Scientist: The target is a DUF4232 domain-containing protein from Streptomyces: MLLTATNTGSVPCNAYGAPYLRWDDGQAATTFLEASKPQAVLTLAPGESAYAGIMYQSADGSGSEGHTARALGVLFGNRAGDGSTGPSVRLTLPNGGVHTDSSAWVTYWQSRSEDALAW

The starting antibody Fv, numbered sequentially along each chain, is: VH: EVQLVESGGGLVQPGGSLRLSCAASGFTFSDRVMSWVRQAPGKGPEWVANINSKSGSTHYVDSVKGRFTISRDNAKNSLYLQMNSLRAEDTAVYYCARANSLTRSFMYWGQGTLVTVSS VL: DIQMTQSPSSLSASVGDRVTVTCRASEFGEILANWYQQKPGKAPKVLIYATNYLQSGVPSRFSGSGSGTDFTLTISSLQPEDFATYYCQQGFRAPWTFGQGTKLEIK

Co-folded model of the target and the binder:
């Protein structure tokens, strides 16, 4: 699953770290894939996008506590990693929801969709 | 440059055993899901097994469960397939492949090693 | 198991033709099709991943499309080096399965 965030503003902005994801009203954010961490902070000009790859469950069935989620909450972290740069965004998941479990992870923000999908 | 080089193929009698090896280079091996994919003469490819990078969990096609064991040695950048109780239908070219966890595609393949199971 | 059914099983075409190969999944889901080219004596090579992403180094005449159960590989202007066997593949649910192949031959 590919998450796209676009700078619709008129000035450059930064995409820090990885998106904080919550499935429905889940308590814990989805684990970050540390190997995907970019070398530098991502700066988005107006109209540019950042991308994150979401592995919502392993194909090998190694996860536990699975459920079908209908919504995905997205929170954008600040530079320090101790807060957010804006409000949480709620997205409706396709096809009436997706099955997710404890094996889920999300990449750090990437400048290209190909890089977000390279895992 | 990603390189995958298989070895250990050969002629073996039914009921016999072989161990295949795959030497990997050009990427961080310990970060990647690795797979074996085989192709019988005149047939399409068949996925055989995966080994996960983080959990080390394994998954097999049903026809090889209990007979084949996939393993990895991250210190040696090596992938292995232990094949026991070999049958004629296991005759194929065996490819080492680097799998993508998000798209579940096989992005890089070795040149393959031939396994022939015949009396 | 999810079966991937390719059609046609073989196809004859001339250089410069537009060629379309289709692949149908036996089950509905969030299936993404991956497409591979294989020449005799060689390993398969990924062309298209996640239905419509072109692998680096693959010519832009190759494209992929589809959704649901129906997926298509298109070659917009066939070149002599494109004569090969083409496979689709799904990774939505294990076992990860390939189609039976489409052999593309020169007319």
């Amino acid at each position: 699953m590919l998450l796209t965030a676009t700078n619709t503003g008129s000035v450059p902005c930064n995409a820090y770290g990885a998106p904080y994801l919550r499935w429905d009203d889940g308590q814990a954010a989805t684990t970050f894939l540390e190997a995907s961490k970019p070398q530098a902070v991502l700066t988005l000009a107006p109209g540019e996008s950042a991308y994150a790859g979401i592995m919502y469950q392993s194909a090998d069935g190694s996860g536990s506590e699975g459920h079908t989620a209908r919504a995905l909450g997205v929170l954008f972290g600040n530079r320090a990693g101790d807060g957010s740069t804006g409000p949480s965004v709620r997205l409706t998941l396709p096809n009436g929801g997706v099955h997710t479990d404890s094996s889920a992870w999300v990449t750090y923000w990437q400048s290209r969709s190909e890089d977000a999908l390279a895992w | 440059e990603v390189q995958l080089v298989e070895s250990g193929g050969g002629l073996v009698q039914p009921g016999g055993s072989l161990r295949l090896s795959c030497a990997a280079s050009g990427f961080t091996f310990s970060d990647r899901v690795m797979s074996w994919v085989r192709q019988a003469p005149g047939k399409g490819p068949e996925w055989v097994a995966n080994i996960n990078s983080k959990s080390g969990s394994t998954h097999y096609v049903d026809s090889v469960k209990g007979r084949f064991t996939i393993s990895r040695d991250n210190a040696k950048n090596s992938l292995y397939l232990q094949m026991n109780s070999l049958r004629a239908e296991d005759t194929a070219v065996y490819y080492c492949a680097r799998a993508n966890s998000l798209t579940r595609s096989f992005m890089y393949w070795g040149q393959g090693t031939l396994v022939t199971v015949s009396s | 198991d999810i079966q991937m059914t390719q059609s046609p099983s073989s196809l004859s075409a001339s250089v410069g033709d537009r060629v379309t190969v289709t692949c149908r999944a036996s089950e509905f889901g969030e299936i993404l099709a991956n497409w591979y080219q294989q020449k005799p004596g060689k390993a398969p090579k990924v062309l298209i991943y996640a239905t419509n992403y072109l692998q680096s180094g693959v010519p832009s005449r190759f494209s992929g499309s589809g959704s649901g159960t129906d997926f298509t590989l298109t070659i917009s202007s066939l070149q002599p080096e494109d004569f090969a066997t083409y496979y689709c593949q799904q990774g939505f649910r294990a076992p990860w399965t390939f189609g039976q192949g489409t052999k593309l031959e020169i007319k």

Colleague: The structures and outcomes here are all computed predictions, unverified by measurement.

Scientist: Is light-chain F92Y predicted to be beneficial, detrimental or neutral?

Colleague: Neutral. Phe92, in CDR-L3, only grazes target Tyr56, and tyrosine makes no lasting contact, so the added hydroxyl seems to offer little. The starting design remains the running best.

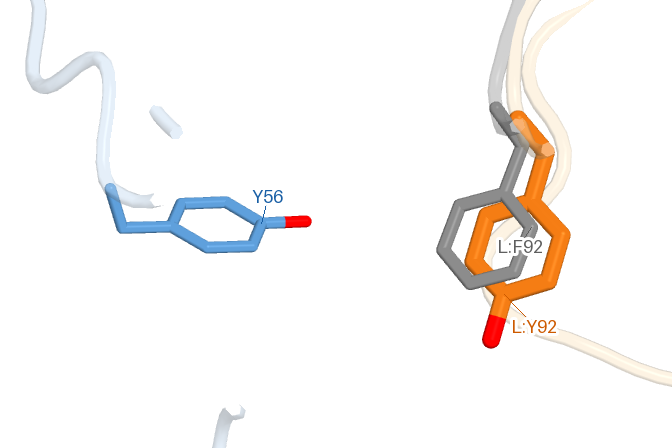
Light-chain F92Y near target Tyr56, with the old side chain gray, the new one orange and the target blue. Here and below, any dashes link polar atoms that lie close in one sampled model; the discussion ignores those that don't recur across predictions.

Scientist: Is the light-chain E30W mutant a tighter or looser binder than the running best?

Colleague: Looser, by prediction. Glu30 in CDR-L1 hydrogen-bonds to target Asn95, whose amide suits a carboxylate partner. Tryptophan is bulkier and lacks those oxygens, but the mutant's placement is too uncertain to show what it touches.

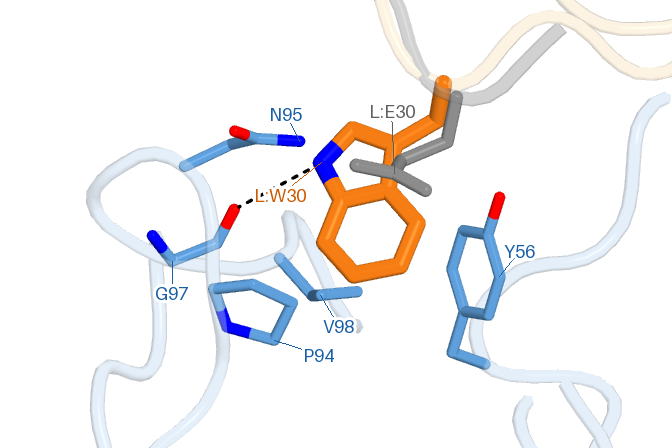
Light-chain E30W with target Tyr56, Pro94, Asn95 and Val98.

Scientist: Does heavy-chain L102M leave binding intact?

Colleague: No, it severely impairs predicted binding. Leu102 in CDR-H3 nestles among target Gly53, Ile54, Met55, Trp105, Leu117 and Trp119. The mutant cannot be placed reliably. Since methionine is also hydrophobic, this pocket may need leucine's branched shape.

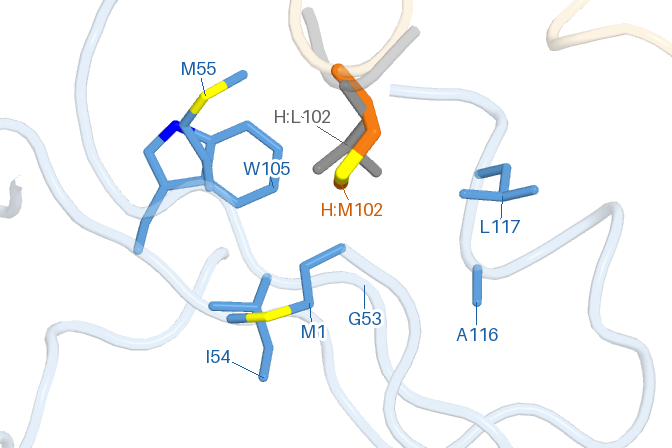
Heavy-chain L102M among target Gly53, Ile54, Met55, Trp105 and Leu117.

Scientist: Which label fits heavy-chain S57Q with heavy-chain N100I: beneficial, detrimental or neutral?

Colleague: Strongly detrimental in the model. Ser57 in CDR-H2 only brushes target Asp60 and Ser62, while Asn100 in CDR-H3 hydrogen-bonds to the target's Leu117 backbone and rests against its Trp119. Isoleucine's side chain cannot make that bond, a plausible cost, but the new geometry is uncertain and neither mutation appears alone.

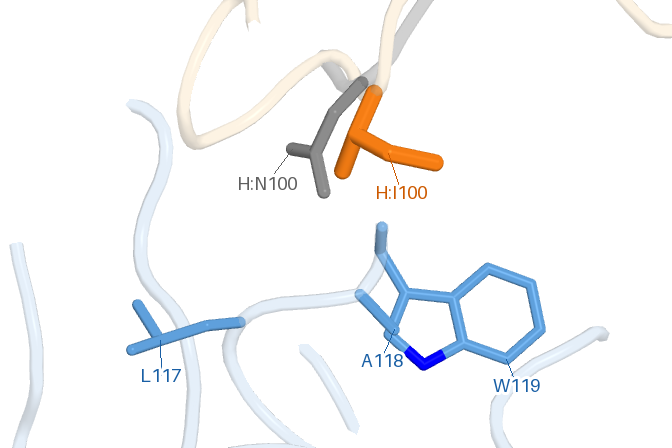
Heavy-chain N100I beside target Leu117, Ala118 and Trp119.

Scientist: Do heavy-chain R104V and light-chain E30H together make a tighter or looser binder?

Colleague: A much looser one is predicted. Heavy-chain Arg104, in CDR-H3, hydrogen-bonds to the backbone of target Gln57, which valine's side chain cannot do. The light-chain mutation also alters the partner of target Asn95. No trustworthy structure emerges, and the two effects cannot be separated.

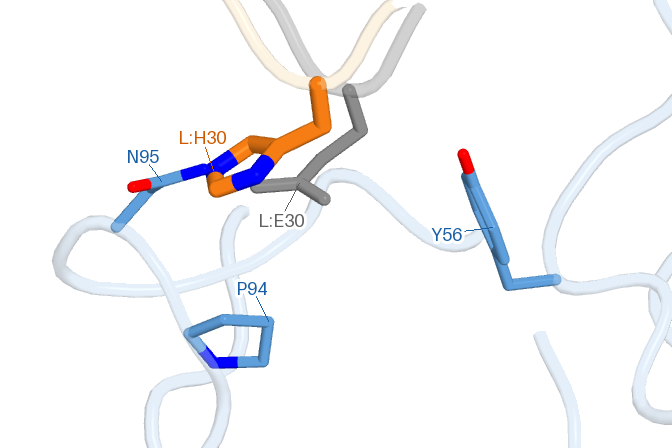
Light-chain E30H, superimposed on the earlier design's pose, with target Tyr56, Pro94 and Asn95.

Scientist: Does heavy-chain R104M alone preserve binding?

Colleague: No, modelled binding falls sharply, and the mutant's position is unresolved. Methionine might mimic arginine's contact with target Ala59, but it lacks the charge and cannot donate a hydrogen bond to target Gln57. A long side chain apparently is not enough.

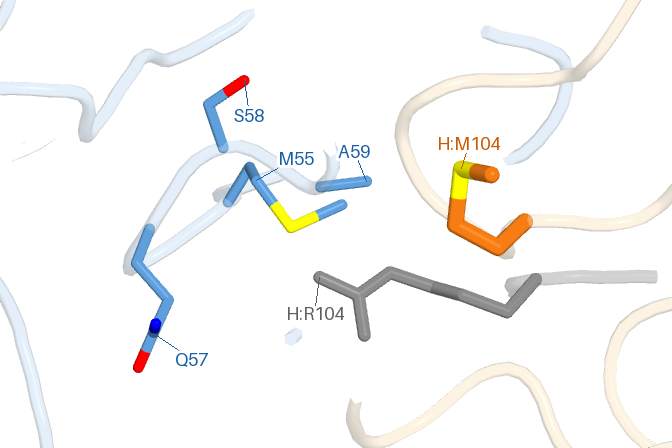
Heavy-chain R104M with target Met55, Gln57, Ser58 and Ala59.

Scientist: How would you label heavy-chain N52E plus heavy-chain S101M?

Colleague: Beneficial by prediction, and this becomes the running best. In CDR-H2, Asn52 skims target Ser58 and Asp60, whereas Glu52 skims Ser58 and Ala59. In CDR-H3, Met101 trades serine's contact with target Trp105 for Ala59 and keeps the backbone hydrogen bond with target Trp119. Target Asp60 gains a hydrogen bond from heavy-chain His59 and contact with light-chain Ala94, while heavy-chain Arg104 stops leaning on target Ala59. The gain may come from a better fit around this target loop, and it belongs to the pair.

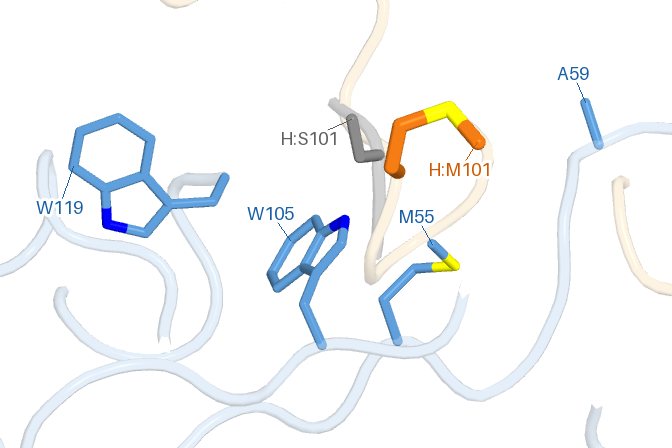
Heavy-chain S101M with target Met55, Ala59, Trp105 and Trp119.

Scientist: Against that running best, is light-chain E30W with light-chain R93L tighter or looser?

Colleague: Looser, in the model. Glu30 touches target Pro94 and Asn95 and hydrogen-bonds to the latter. Trp30 also reaches target Met1 and Val98 but gives up the bond. Position 93 in CDR-L3 has no persistent contact as either arginine or leucine.

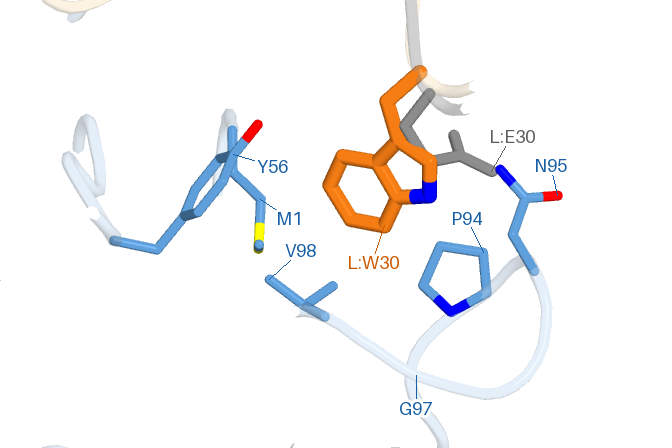
Light-chain E30W with target Met1, Pro94, Asn95 and Val98.

Scientist: Does light-chain E30W by itself leave binding intact on this background?

Colleague: No, it impairs predicted binding. Trp30 lies against target Pro94, Asn95 and Val98 without the hydrogen bond. Light-chain Phe28 settles against target Asn95, while heavy-chain Asp31 loses target Ala35. The extra nonpolar contact seems a poor exchange for glutamate.

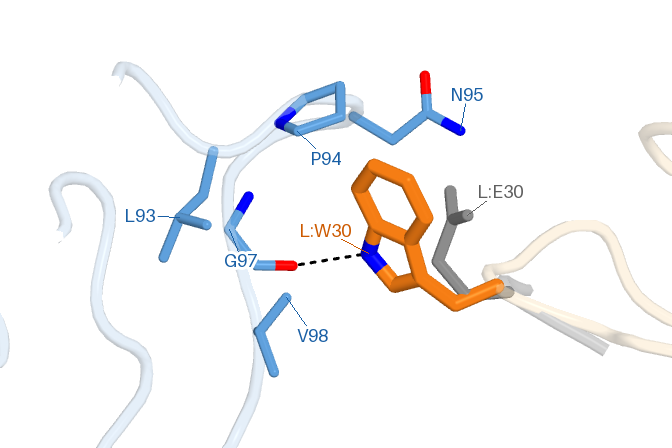
Light-chain E30W beside target Leu93, Pro94, Asn95 and Val98.

Scientist: Is heavy-chain L102S with light-chain F28W beneficial, detrimental or neutral?

Colleague: The prediction is highly detrimental, with no dependable arrangement of the complex. Phe28 in CDR-L1 only grazes target Asn95, whereas heavy-chain Leu102 fills the hydrophobic pocket. Small, polar serine probably leaves a cavity, though the tryptophan could contribute too.

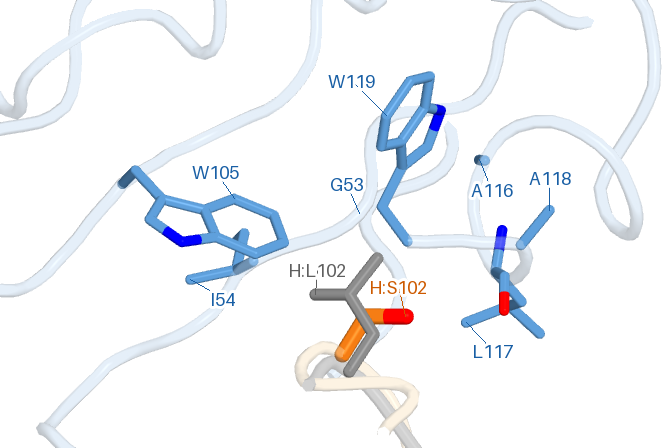
Heavy-chain L102S with target Gly53, Ile54, Trp105, Leu117 and Trp119.

Scientist: Is heavy-chain L102F with light-chain A94F tighter or looser?

Colleague: It is expected to be far looser. Phenylalanine could crowd the leucine's pocket, or fit badly where Ala94 in CDR-L3 meets target Asp60. The mutant's structure is too doubtful to tell which.

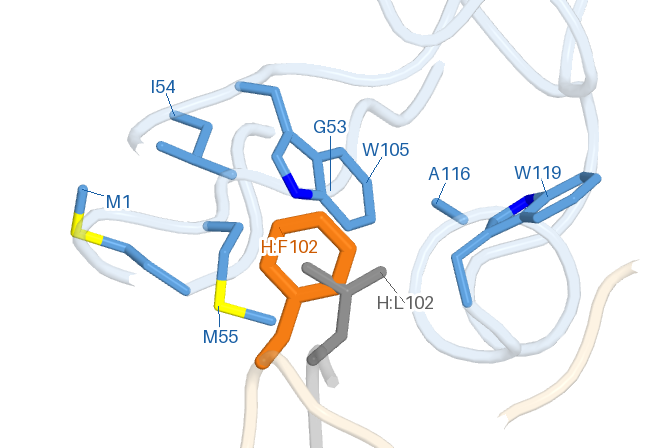
Heavy-chain L102F with target Gly53, Ile54, Met55, Trp105 and Trp119.

Scientist: Does binding hold up under heavy-chain M101L?

Colleague: No, computed binding weakens. Leu101 touches target Trp105 instead of Ala59, as the original serine does. Its backbone hydrogen bond with target Trp119 persists, and heavy-chain Leu102 gains one too, so the contacts do not clearly explain the decline.

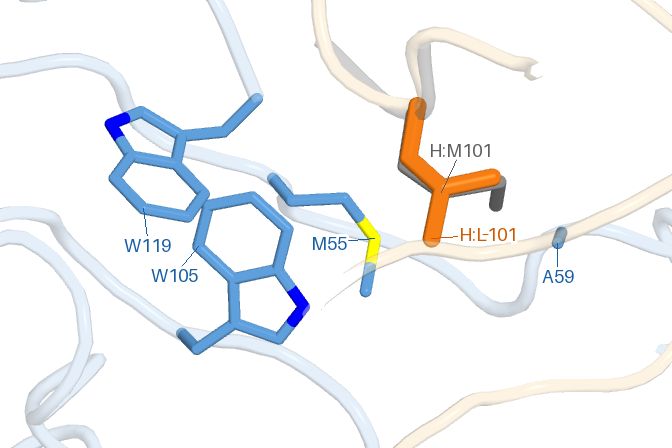
Heavy-chain M101L with target Met55, Ala59, Trp105 and Trp119.

Scientist: What label goes to heavy-chain E52Q with light-chain Y49P?

Colleague: Neutral, as modelled, so neither is kept. Heavy-chain Gln52 and Asn50 now hydrogen-bond to target Asp60 in place of heavy-chain His59, which meets target Gly61 and Ser62. Heavy-chain Met101 loses target Ala59, and the light-chain framework proline gives up tyrosine's faint touch on target Glu114. Gains and losses may cancel.

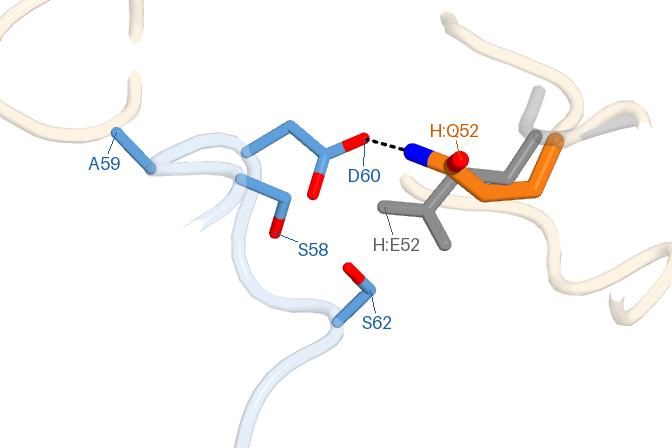
Heavy-chain E52Q with target Ser58, Ala59, Asp60 and Ser62.

Scientist: Is light-chain R93L alone tighter or looser?

Colleague: Neither; predicted affinity roughly matches the running best, which keeps arginine. Neither side chain engages the target consistently. Heavy-chain Asp31 loses target Ala35, and light-chain Glu30 loses its hydrogen bond to target Asn95, so that bond alone may not explain glutamate's advantage over tryptophan.

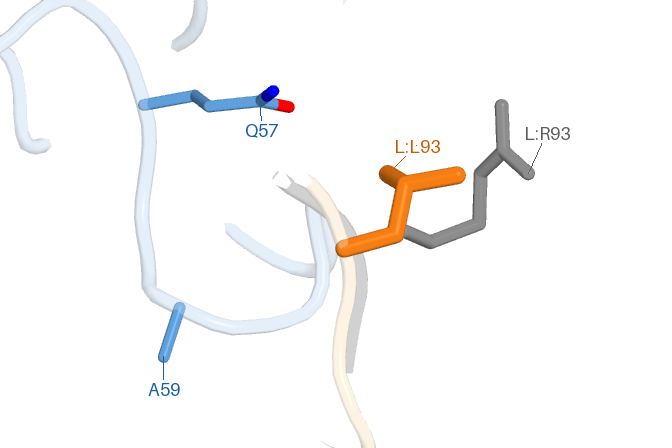
Light-chain R93L near target Gln57 and Ala59.

Scientist: Does heavy-chain V33A leave binding intact?

Colleague: Yes, and it improves predicted binding, so it joins the running best. Neither valine nor alanine at this CDR-H1 position holds a target contact. However, heavy-chain Glu52 now hydrogen-bonds to the backbone of target Ala59, heavy-chain His59 rests on that alanine, and heavy-chain Lys54 meets target Trp105. The smaller side chain may give its neighbours room to settle.

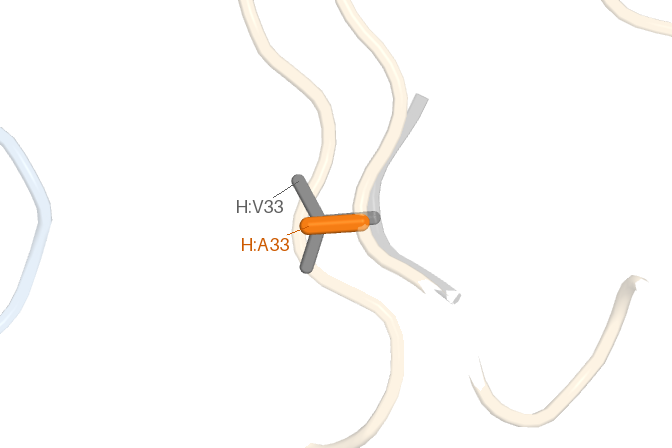
Heavy-chain V33A, with no target residue near enough to draw.

Scientist: With that alanine in place, is light-chain E30W beneficial, detrimental or neutral?

Colleague: Detrimental again, by prediction. Trp30 retains only the contact with target Pro94 and loses Asn95 altogether. This is consistent with that loop favoring the smaller, polar glutamate.

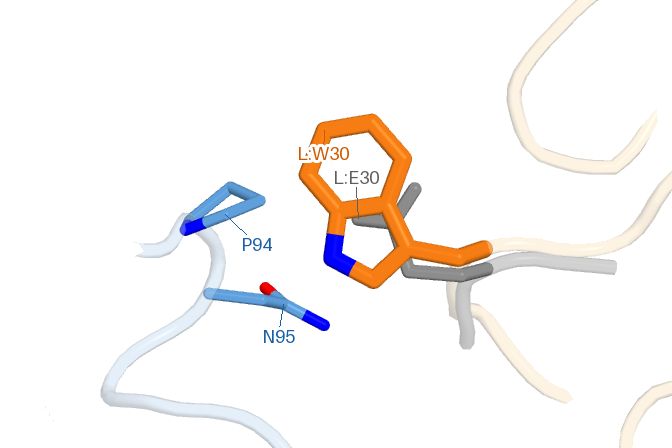
Light-chain E30W beside target Pro94 and Asn95.

Scientist: And on this background, is light-chain R93L tighter or looser?

Colleague: Much tighter in the model, and it is kept. Where Arg93 has no stable contact, Leu93 lies against target Asp60. Neighbouring light-chain Ala94 now touches target Ala59, and their backbones hydrogen-bond. Heavy-chain Glu52 loses its bond to that alanine, and light-chain Glu30 loses target Pro94. Leucine probably helps seat CDR-L3 on the target loop. The same mutation is neutral without heavy-chain V33A, so its benefit appears to depend on that change.

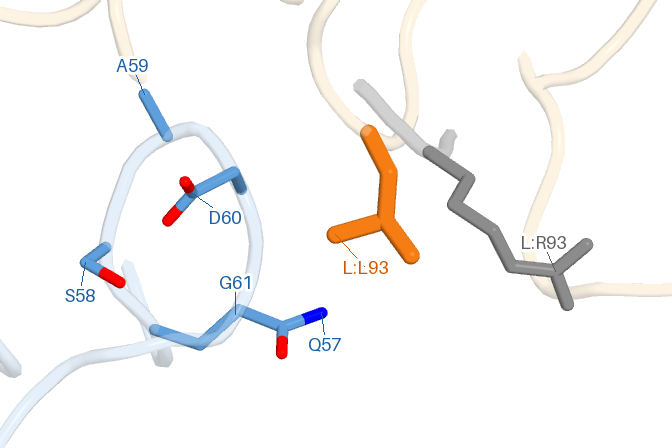
Light-chain R93L with target Gln57, Ser58, Ala59, Asp60 and Gly61.

Scientist: Which design is best overall?

Colleague: The one carrying heavy-chain V33A, N52E and S101M with light-chain R93L, predicted to bind far better than the start: VH: EVQLVESGGGLVQPGGSLRLSCAASGFTFSDRAMSWVRQAPGKGPEWVANIESKSGSTHYVDSVKGRFTISRDNAKNSLYLQMNSLRAEDTAVYYCARANMLTRSFMYWGQGTLVTVSS VL: DIQMTQSPSSLSASVGDRVTVTCRASEFGEILANWYQQKPGKAPKVLIYATNYLQSGVPSRFSGSGSGTDFTLTISSLQPEDFATYYCQQGFLAPWTFGQGTKLEIK

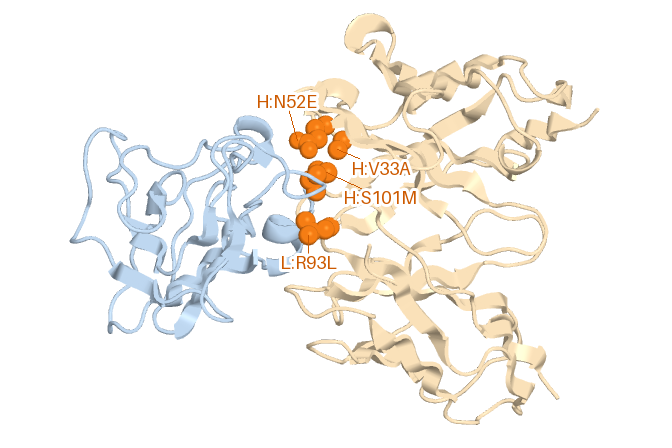
The final complex, with the target pale blue, the binder pale orange and side chains that differ from the start as orange spheres.

Scientist: What does this target want from a binder?

Colleague: The predictions favor a CDR-H3 anchored by leucine at heavy-chain 102, in the pocket lined by target Ile54, Met55, Trp105, Leu117 and Trp119. Around it they favor polar side chains that reach the target's backbone: heavy-chain Arg104 to Gln57 and Ala59, Asn100 to Leu117, and Arg32 to Ala118. Of those, only Arg104 is probed alone.

They also favor a close fit to target Ala59 and Asp60, supplied by heavy-chain His59 and light-chain Leu93, Ala94 and Trp96, apparently helped by a small residue at heavy-chain 33. Heavy-chain Glu52 and Met101 help as a pair. Light-chain Glu30 gives target Asn95 a polar partner, and light-chain Tyr53 lies along the target helix at Ser113, Glu114 and Leu117.

The predictions argue against replacing heavy-chain Leu102, even with methionine, and against a nonpolar residue at heavy-chain 104, leucine at heavy-chain 101 or tryptophan at light-chain 30, even when it touches more of the target.